User: A phenylalanine on a target helix sits amid a cluster of aromatic binder side chains. How is the interface built around it?

The target is a GIY-YIG nuclease family protein from Pseudomonas: MNYGFIYCLSNPSMPGIYKVGKTDRAPSQRCFELSNSTSVPEPFFILFYVEVDNALQTERELHRDLDDFRVSPNREFFNCEPVAIYNWLLSNCDIETEWLDGEMQYELVKERNAKTATAVPQIALVDTGEDW

The starting design is a 74-residue minibinder: QTEDEFFAENPDFAIGLQLEEQYFELRRALREAEAAGEEEEAASVFLQIVEVEREMAERGAYPPMNYADVIAQQ

Predicted starting complex, target first:
């Protein structure tokens, strides 16, 4: 089967730069491999992953569309906002499974609410269904 | 430090990774059985998923298993 994951990782040693790749393995295993077997000074954090039917093709298309943000040739690191990368995946893929870090979730909600701040807190009601 | 050495020192993390891998393998098997209309196989795979989820809950090993969090606690 062609199911696999597209992941977006951050690293404290590279602020504003994100690793965007694919894996056929569980995303936590991939993140561990990258954090442990590379010469990076700090471990990676998973910001999000999505499971899609054709991860190889999806990654190729995503990397092509992100090419203007690529930090160095032949490297899978991009200076592009993770929310923009996630929104690309929402628009171009049928997502089977997803996971988003709390920081990612906060940034998505903040982007949604940027023009409609109110002085009255919403009690126990969150309207997020229309933004997905 | 080698992967084997890290896993020996952090067995709960290693188990969490194995459970996550099993979980996604079983989910793929479930999708295949459902697509093939194999109802008995699908039911059997679903029960295995429930068992993996139960073990995750017992161990507090909810994916994703963040390597950075383990390092920060040391």
């Amino acid at each position: 089967m062609n199911y696999g994951f597209i992941y977006c990782l951050s690293n404290p040693s590279m602020p504003g730069i994100y690793k965007v790749g694919k894996t056929d393995r569980a995303p936590s295993q991939r993140c561990f491999e990258l954090s442990n077997s590379t010469s990076v000074p700090e471990p990676f954090f998973i910001l999000f992953y999505v499971e899609v039917d054709n991860a190889l093709q999806t990654e190729r298309e995503l990397h092509r569309d992100l090419d203007d943000f690529r930090v160095s040739p032949n490297r899978e690191f991009f200076n592009c906002e993770p929310v923009a990368i996630y929104n690309w995946l929402l628009s171009n893929c049928d997502i089977e499974t997803e996971w988003l870090d709390g920081e990612m979730q906060y940034e998505l909600v903040k982007e949604r609410n940027a023009k409609t701040a109110t002085a009255v807190p919403q009690i126990a009601l969150v309207d997020t269904g229309e933004d997905w | 430090q080698t992967e084997d050495e890290f896993f020996a020192e952090n067995p709960d993390f290693a188990i969490g990774l194995q459970l996550e891998e099993q979980y996604f393998e079983l989910r793929r098997a479930l999708r295949e059985a459902e697509a093939a209309g194999e109802e008995e196989e699908a039911a059997s795979v679903f029960l295995q998923i429930v068992e993996v989820e139960r073990e995750m809950a017992e161990r507090g090993a909810y994916p994703p298993m963040n390597y950075a969090d383990v390092i920060a606690q040391q």

Advisor: That residue is the target's Phe32, surrounded by binder Glu3, Phe6, Phe7, Phe13 and Tyr67. The binder's second helix runs past target Ser28 toward Glu51 and Glu96, while a binder loop lies against target Ile46, Tyr49 and Trp99. All structures and changes in binding here are computed, not measured.

User: What does F24M+Y67I do?

Advisor: It ranks about level with the start. Binder Met24 keeps target Phe5 but trades Tyr49 and Thr97 for Asp24, Arg25 and Ala26. Binder Ile67 still covers target Phe32, without the tyrosine's hydrogen bond to Asn36. Both positions seem to tolerate another hydrophobic residue, but neither edit is kept.

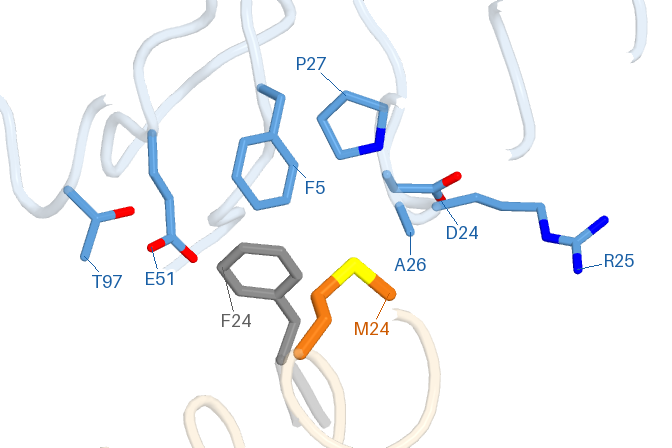
F24M near target Phe5, Asp24, Arg25 and Ala26, with the old side chain gray, the new one orange and target residues blue. The close-ups each come from a single predicted structure, whose polar contacts are dashed; the description keeps to bonds found in a majority of the models.

User: And E20M+P63E?

Advisor: The predicted effect is strongly negative. Binder Glu20 had hydrogen-bonded to the backbone and side chain of target Ser28, and binder Pro63 had grazed Trp99; the variant cannot be placed reliably. Methionine's inability to replace those bonds is a plausible cause, though the edits are not separated.

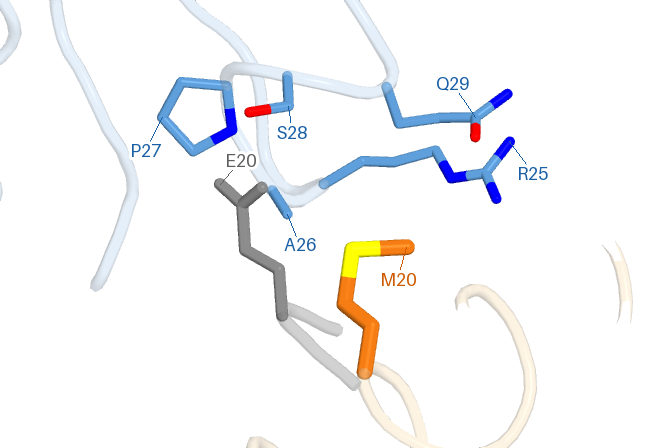
E20M laid onto the earlier pose, near target Ala26 and Ser28.

User: How does E32I+Y67K fare?

Advisor: It ranks worse. Binder position 32 makes no lasting contact either way. Binder Lys67 leaves target Phe32 for a salt bridge with Asp94 and a backbone hydrogen bond with Glu96, and binder Met65 loses its bond to target Ser28. A charged side chain may be a poor partner for the phenyl ring.

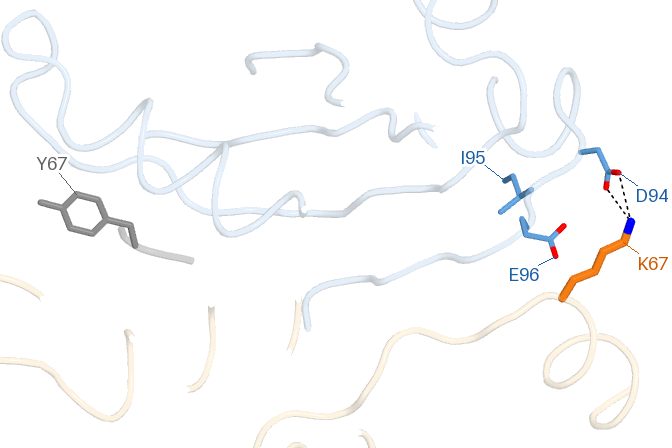
Y67K near target Asp94 and Glu96, with the old binder laid onto the new pose.

User: What about I71V?

Advisor: The ranking is essentially unchanged. Binder Val71 rests against target Pro43, where isoleucine had no consistent contact, and binder Asn66 meets target Phe45. These additions bring no clear benefit, so the start stands.

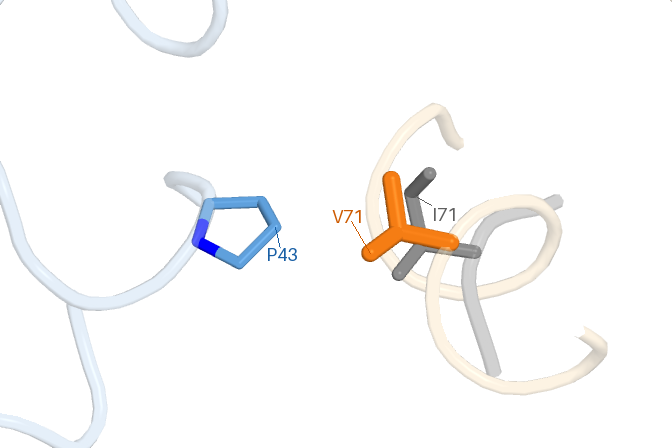
I71V beside target Pro43.

User: And R28Y+Y67H?

Advisor: The calculation disfavors it. Binder Tyr28 lies against target Tyr3, giving up arginine's hydrogen bond to the Asp24 backbone. Binder His67 leaves target Phe32 for Ile95, Glu96 and Glu98, and the pose shifts. As with lysine, a more polar residue at 67 may anchor poorly, although either edit could be responsible.

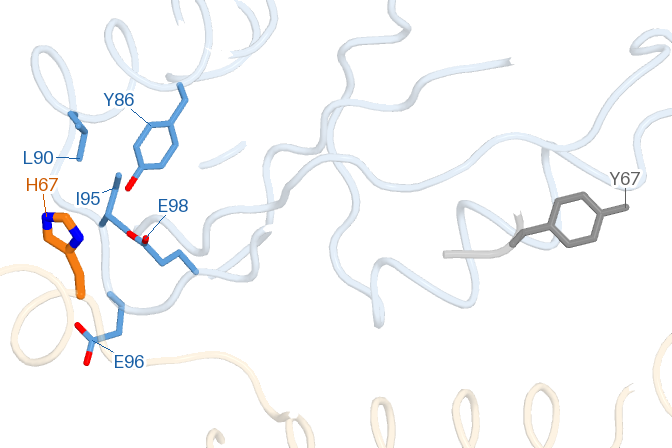
Y67H near target Ile95, Glu96 and Glu98, with the old binder laid onto the new pose.

User: What does F7L do?

Advisor: Its predicted effect is positive, making this the best design so far. Binder Leu7 contacts target Phe32 as the phenylalanine did, while binder Glu3 reaches target Asn36 and binder Arg27 gains a salt bridge with target Glu96. A smaller hydrophobic side chain may let the helix settle more comfortably.

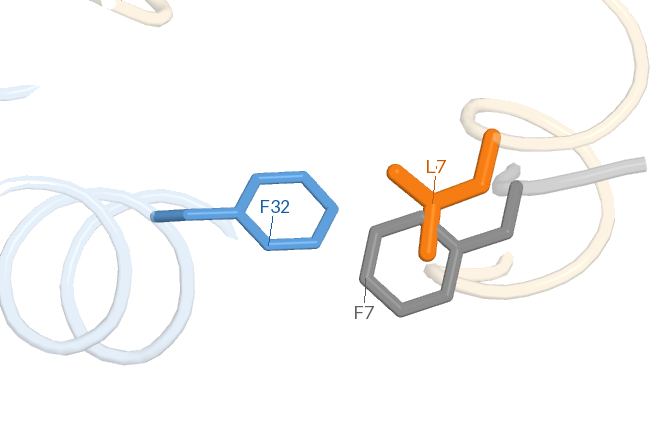
F7L beside target Phe32.

User: What happens with L17Q?

Advisor: It ranks far worse than the F7L design. Binder Leu17 had sat against target Ser28 and Phe32, and with glutamine no dependable binding arrangement emerges. This spot probably needs a nonpolar side chain, since burying an amide without hydrogen-bond partners is costly.

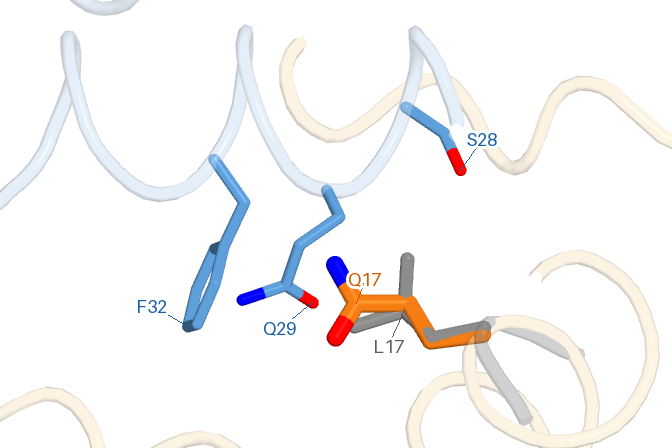
L17Q near target Ser28, Gln29 and Phe32.

User: And F6A?

Advisor: The calculation favors it, and it joins F7L. Binder Ala6 still touches target Phe32. Binder Gln1 and Asn66 gain hydrogen bonds to target Asn36 and Ile46 respectively, though binder Tyr67 loses target Ser35 and Pro43. The original aromatic cluster may have been overcrowded.

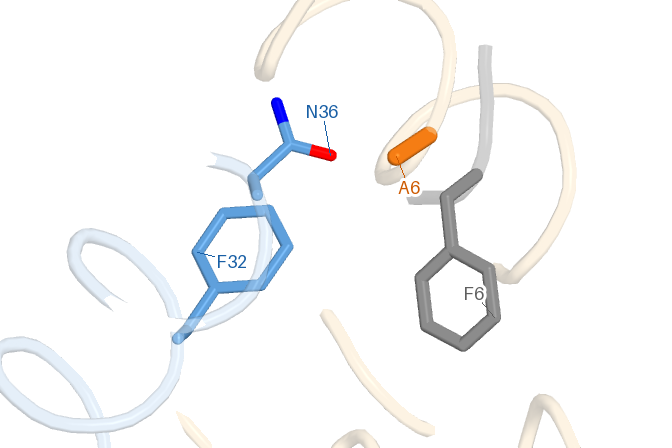
F6A near target Phe32 and Asn36.

User: How does E3Q compare?

Advisor: It ranks about the same and is not kept. Binder Gln3 meets target Phe32, Glu33 and Asn36 just as glutamate does, suggesting that the charge matters little.

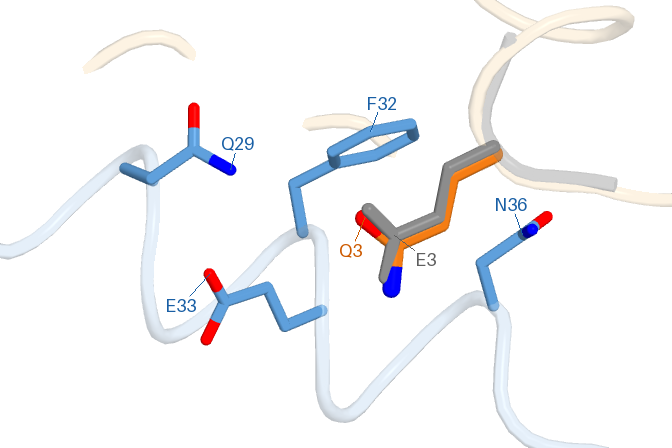
E3Q near target Phe32, Glu33 and Asn36.

User: What about R27K+I71F?

Advisor: The predicted effect is negative. Binder Lys27 preserves the hydrogen bond to target Thr97, and binder Phe71 lies against target Pro43, which isoleucine only brushed. The contacts do not explain the decline.

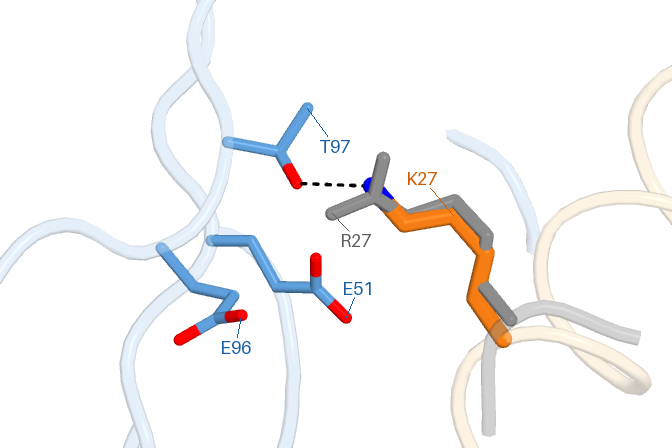
R27K near target Glu51, Glu96 and Thr97.

User: And P63R+N66Q?

Advisor: This pair ranks better, and both edits carry forward. Where proline only grazed target Trp99, binder Arg63 lies along Trp99 and Tyr49 and hydrogen-bonds to the latter, although binder Pro64 loses both rings. Binder Gln66 keeps the bond to the target's Ile46 backbone and adds contact with Phe45 and Ile46. Longer side chains may reach this surface more easily, but neither edit can be credited alone.

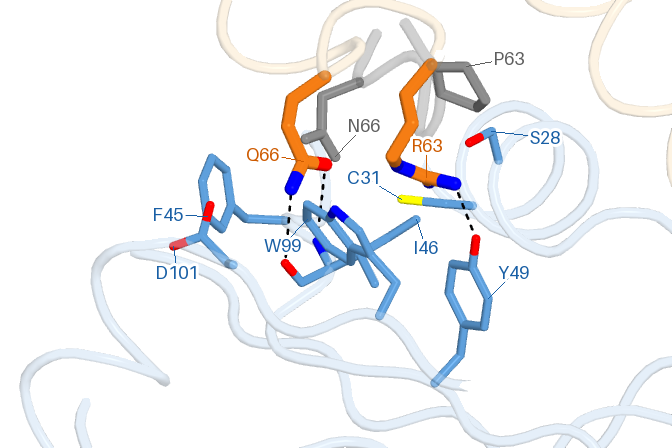
P63R+N66Q near target Phe45, Ile46, Tyr49 and Trp99.

User: What does Q73A do?

Advisor: The predicted effect is neutral, so it is dropped. Neither residue at this position in the binder's last helix engages the target consistently.

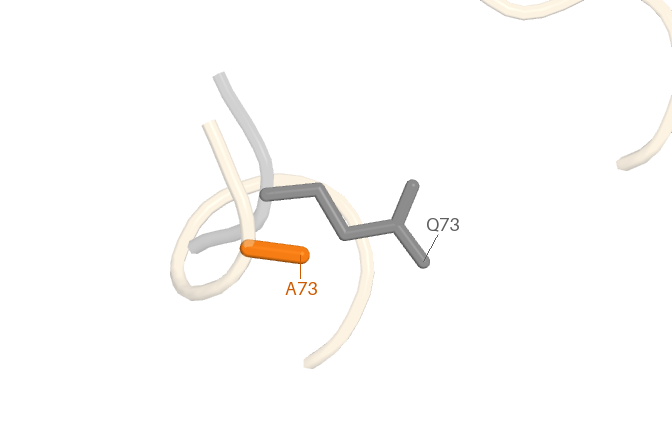
Q73A, with no target residue near enough to draw.

User: And E3P?

Advisor: The ranking hardly moves, and glutamate stays. Binder Pro3 retains the contacts with target Phe32 and Asn36. Proline is often tolerated in a helix's first turn, which may apply here.

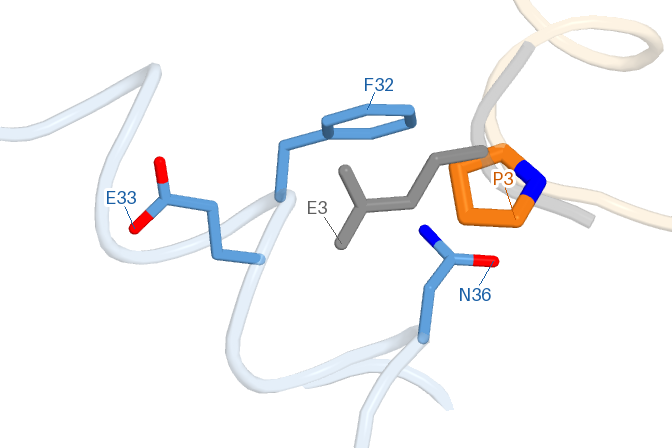
E3P near target Phe32, Glu33 and Asn36.

User: How about A57R+Y62T?

Advisor: The calculation has no clear preference, and neither edit is kept. Neither binder position holds a lasting target contact before or after, although the neighboring loop contacts rearrange.

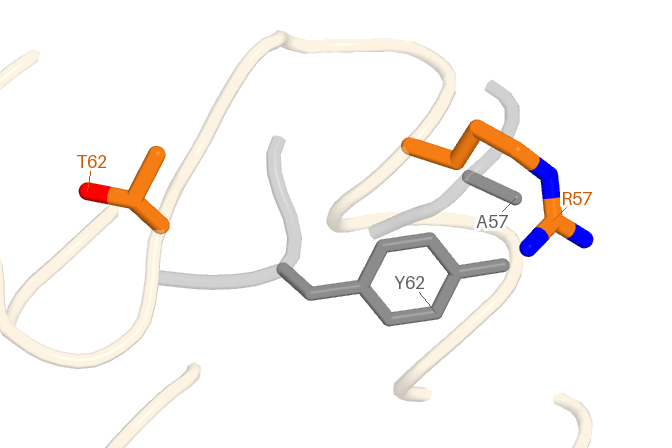
A57R+Y62T, with no target residue near enough to draw.

User: What happens with E3L?

Advisor: It ranks level with the best design so far and is set aside. Binder Leu3 keeps target Phe32 and Asn36 and adds Glu33. With glutamine, proline and leucine all tolerated, the position appears undemanding.

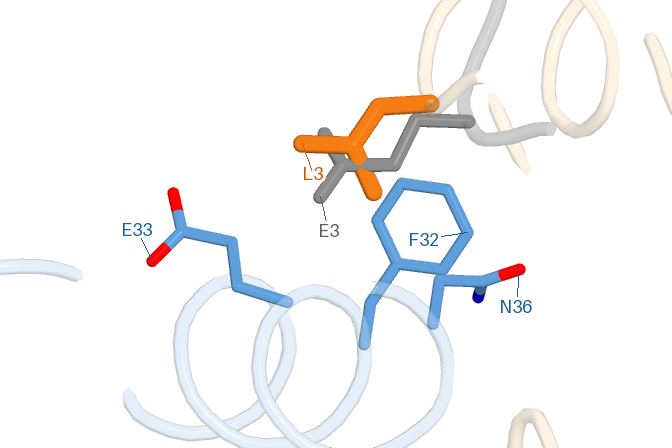
E3L near target Phe32, Glu33 and Asn36.

User: And R31F?

Advisor: It is strongly disfavored. Binder Phe31 stays against target Tyr3 and meets Asp53, but arginine's salt bridge to Glu51 is gone. Farther away, binder Glu3 and Ala6 lose target Phe32. This acidic patch probably needs a positive partner, which may also help keep the whole binder seated.

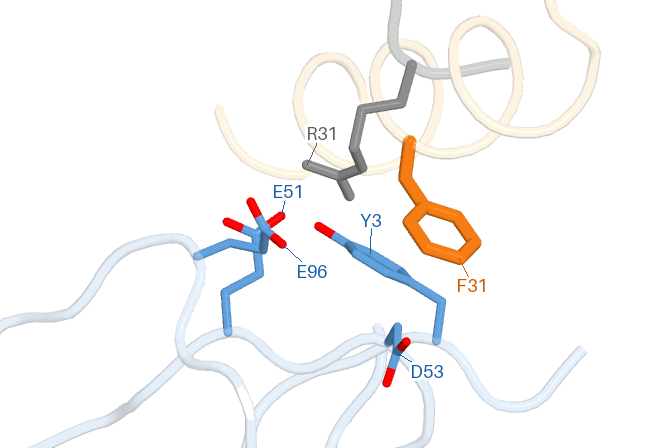
R31F near target Tyr3, Glu51, Asp53 and Glu96.

User: What about R63Y+I71V?

Advisor: The predicted effect is positive, and both edits are kept. Binder Tyr63 only skims target Trp99 and lacks arginine's bond to Tyr49, while binder Val71 stays on target Pro43. Binder Leu17, Glu21 and Arg31 gain contact with target Gln29, Arg25 and Glu96 respectively, but binder Glu20 loses part of its hold on target Ser28. These mixed changes offer no clear explanation.

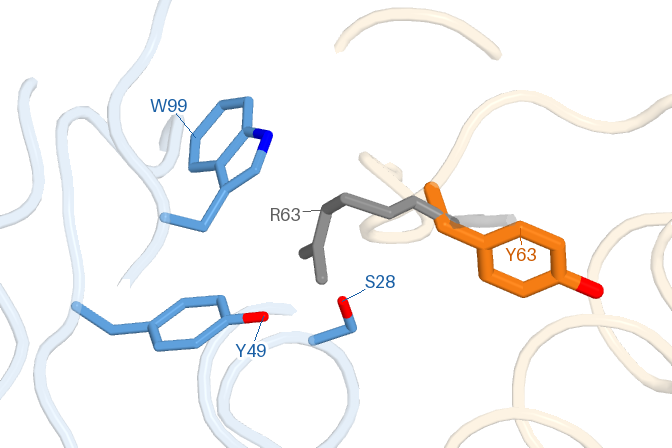
R63Y near target Ser28, Tyr49 and Trp99.

User: How does Y62T+Y63R fare?

Advisor: It ranks worse. Binder Thr62, unlike the tyrosine, engages target Asp131 and Trp132, and binder Arg63 rests on target Trp99. Binder Glu20 recovers its contacts, but binder Pro64 loses target Ile46 and Tyr49, so the loop may sit less well.

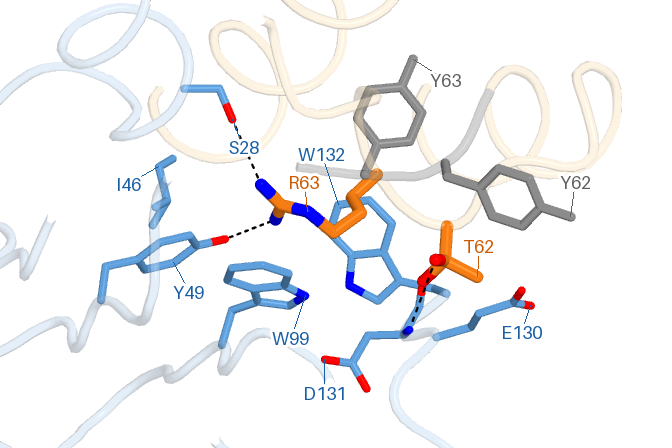
Y62T+Y63R near target Tyr49, Trp99, Asp131 and Trp132.

User: And Y62T alone?

Advisor: The predicted effect is negligible, and the edit is not kept. Neither tyrosine nor threonine at binder position 62 steadily contacts the target here. That points to Y63R, alone or in combination, as the likely cause of the previous trial's decline.

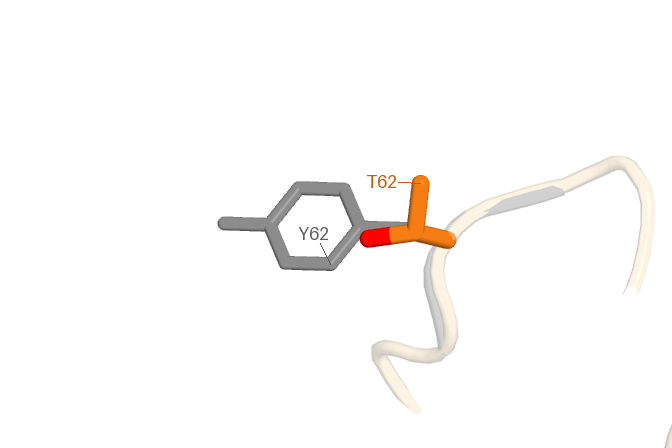
Y62T, with no target residue near enough to draw.

User: Which design is best overall?

Advisor: The one carrying F6A+F7L+P63Y+N66Q+I71V, which ranks far better than the start and has a confidently predicted interface.

Its sequence is: QTEDEALAENPDFAIGLQLEEQYFELRRALREAEAAGEEEEAASVFLQIVEVEREMAERGAYYPMQYADVVAQQ

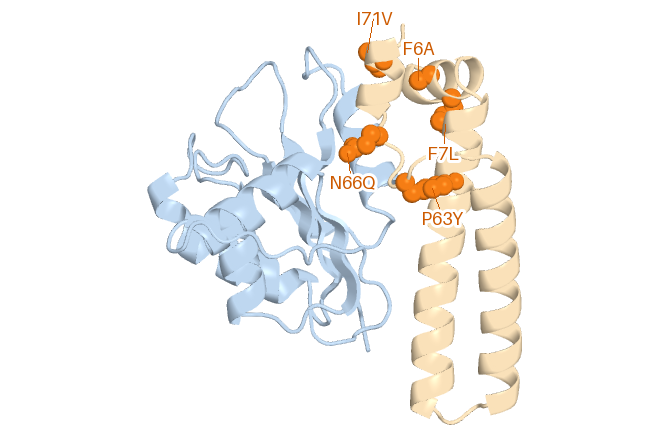
The final complex, with the target pale blue, the binder pale orange and side chains that differ from the start as orange spheres.

User: What does this target want from a binder?

Advisor: The predictions favor a hydrophobic but uncrowded surround for target Phe32, made of binder Ala6, Leu7, Phe13, Leu17 and Tyr67. Smaller residues beat phenylalanine at 6 and 7, while position 3 is permissive. Avoid glutamine at 17, and probably lysine or histidine at 67, though those appear only in paired edits.

Along the binder's second helix, they favor a positively charged Arg31 facing target Glu51 over an aromatic ring. Binder Glu20, accepting a hydrogen bond from target Ser28, also looks worth preserving, on less direct evidence.

In the binder's loop and last helix, the favored combination is Tyr63 and Pro64 near target Trp99, Gln66 bonding to the target's Ile46 backbone, and a compact Val71 against target Pro43. Extra contacts alone are a poor guide, since several variants gain them with no improvement in predicted binding.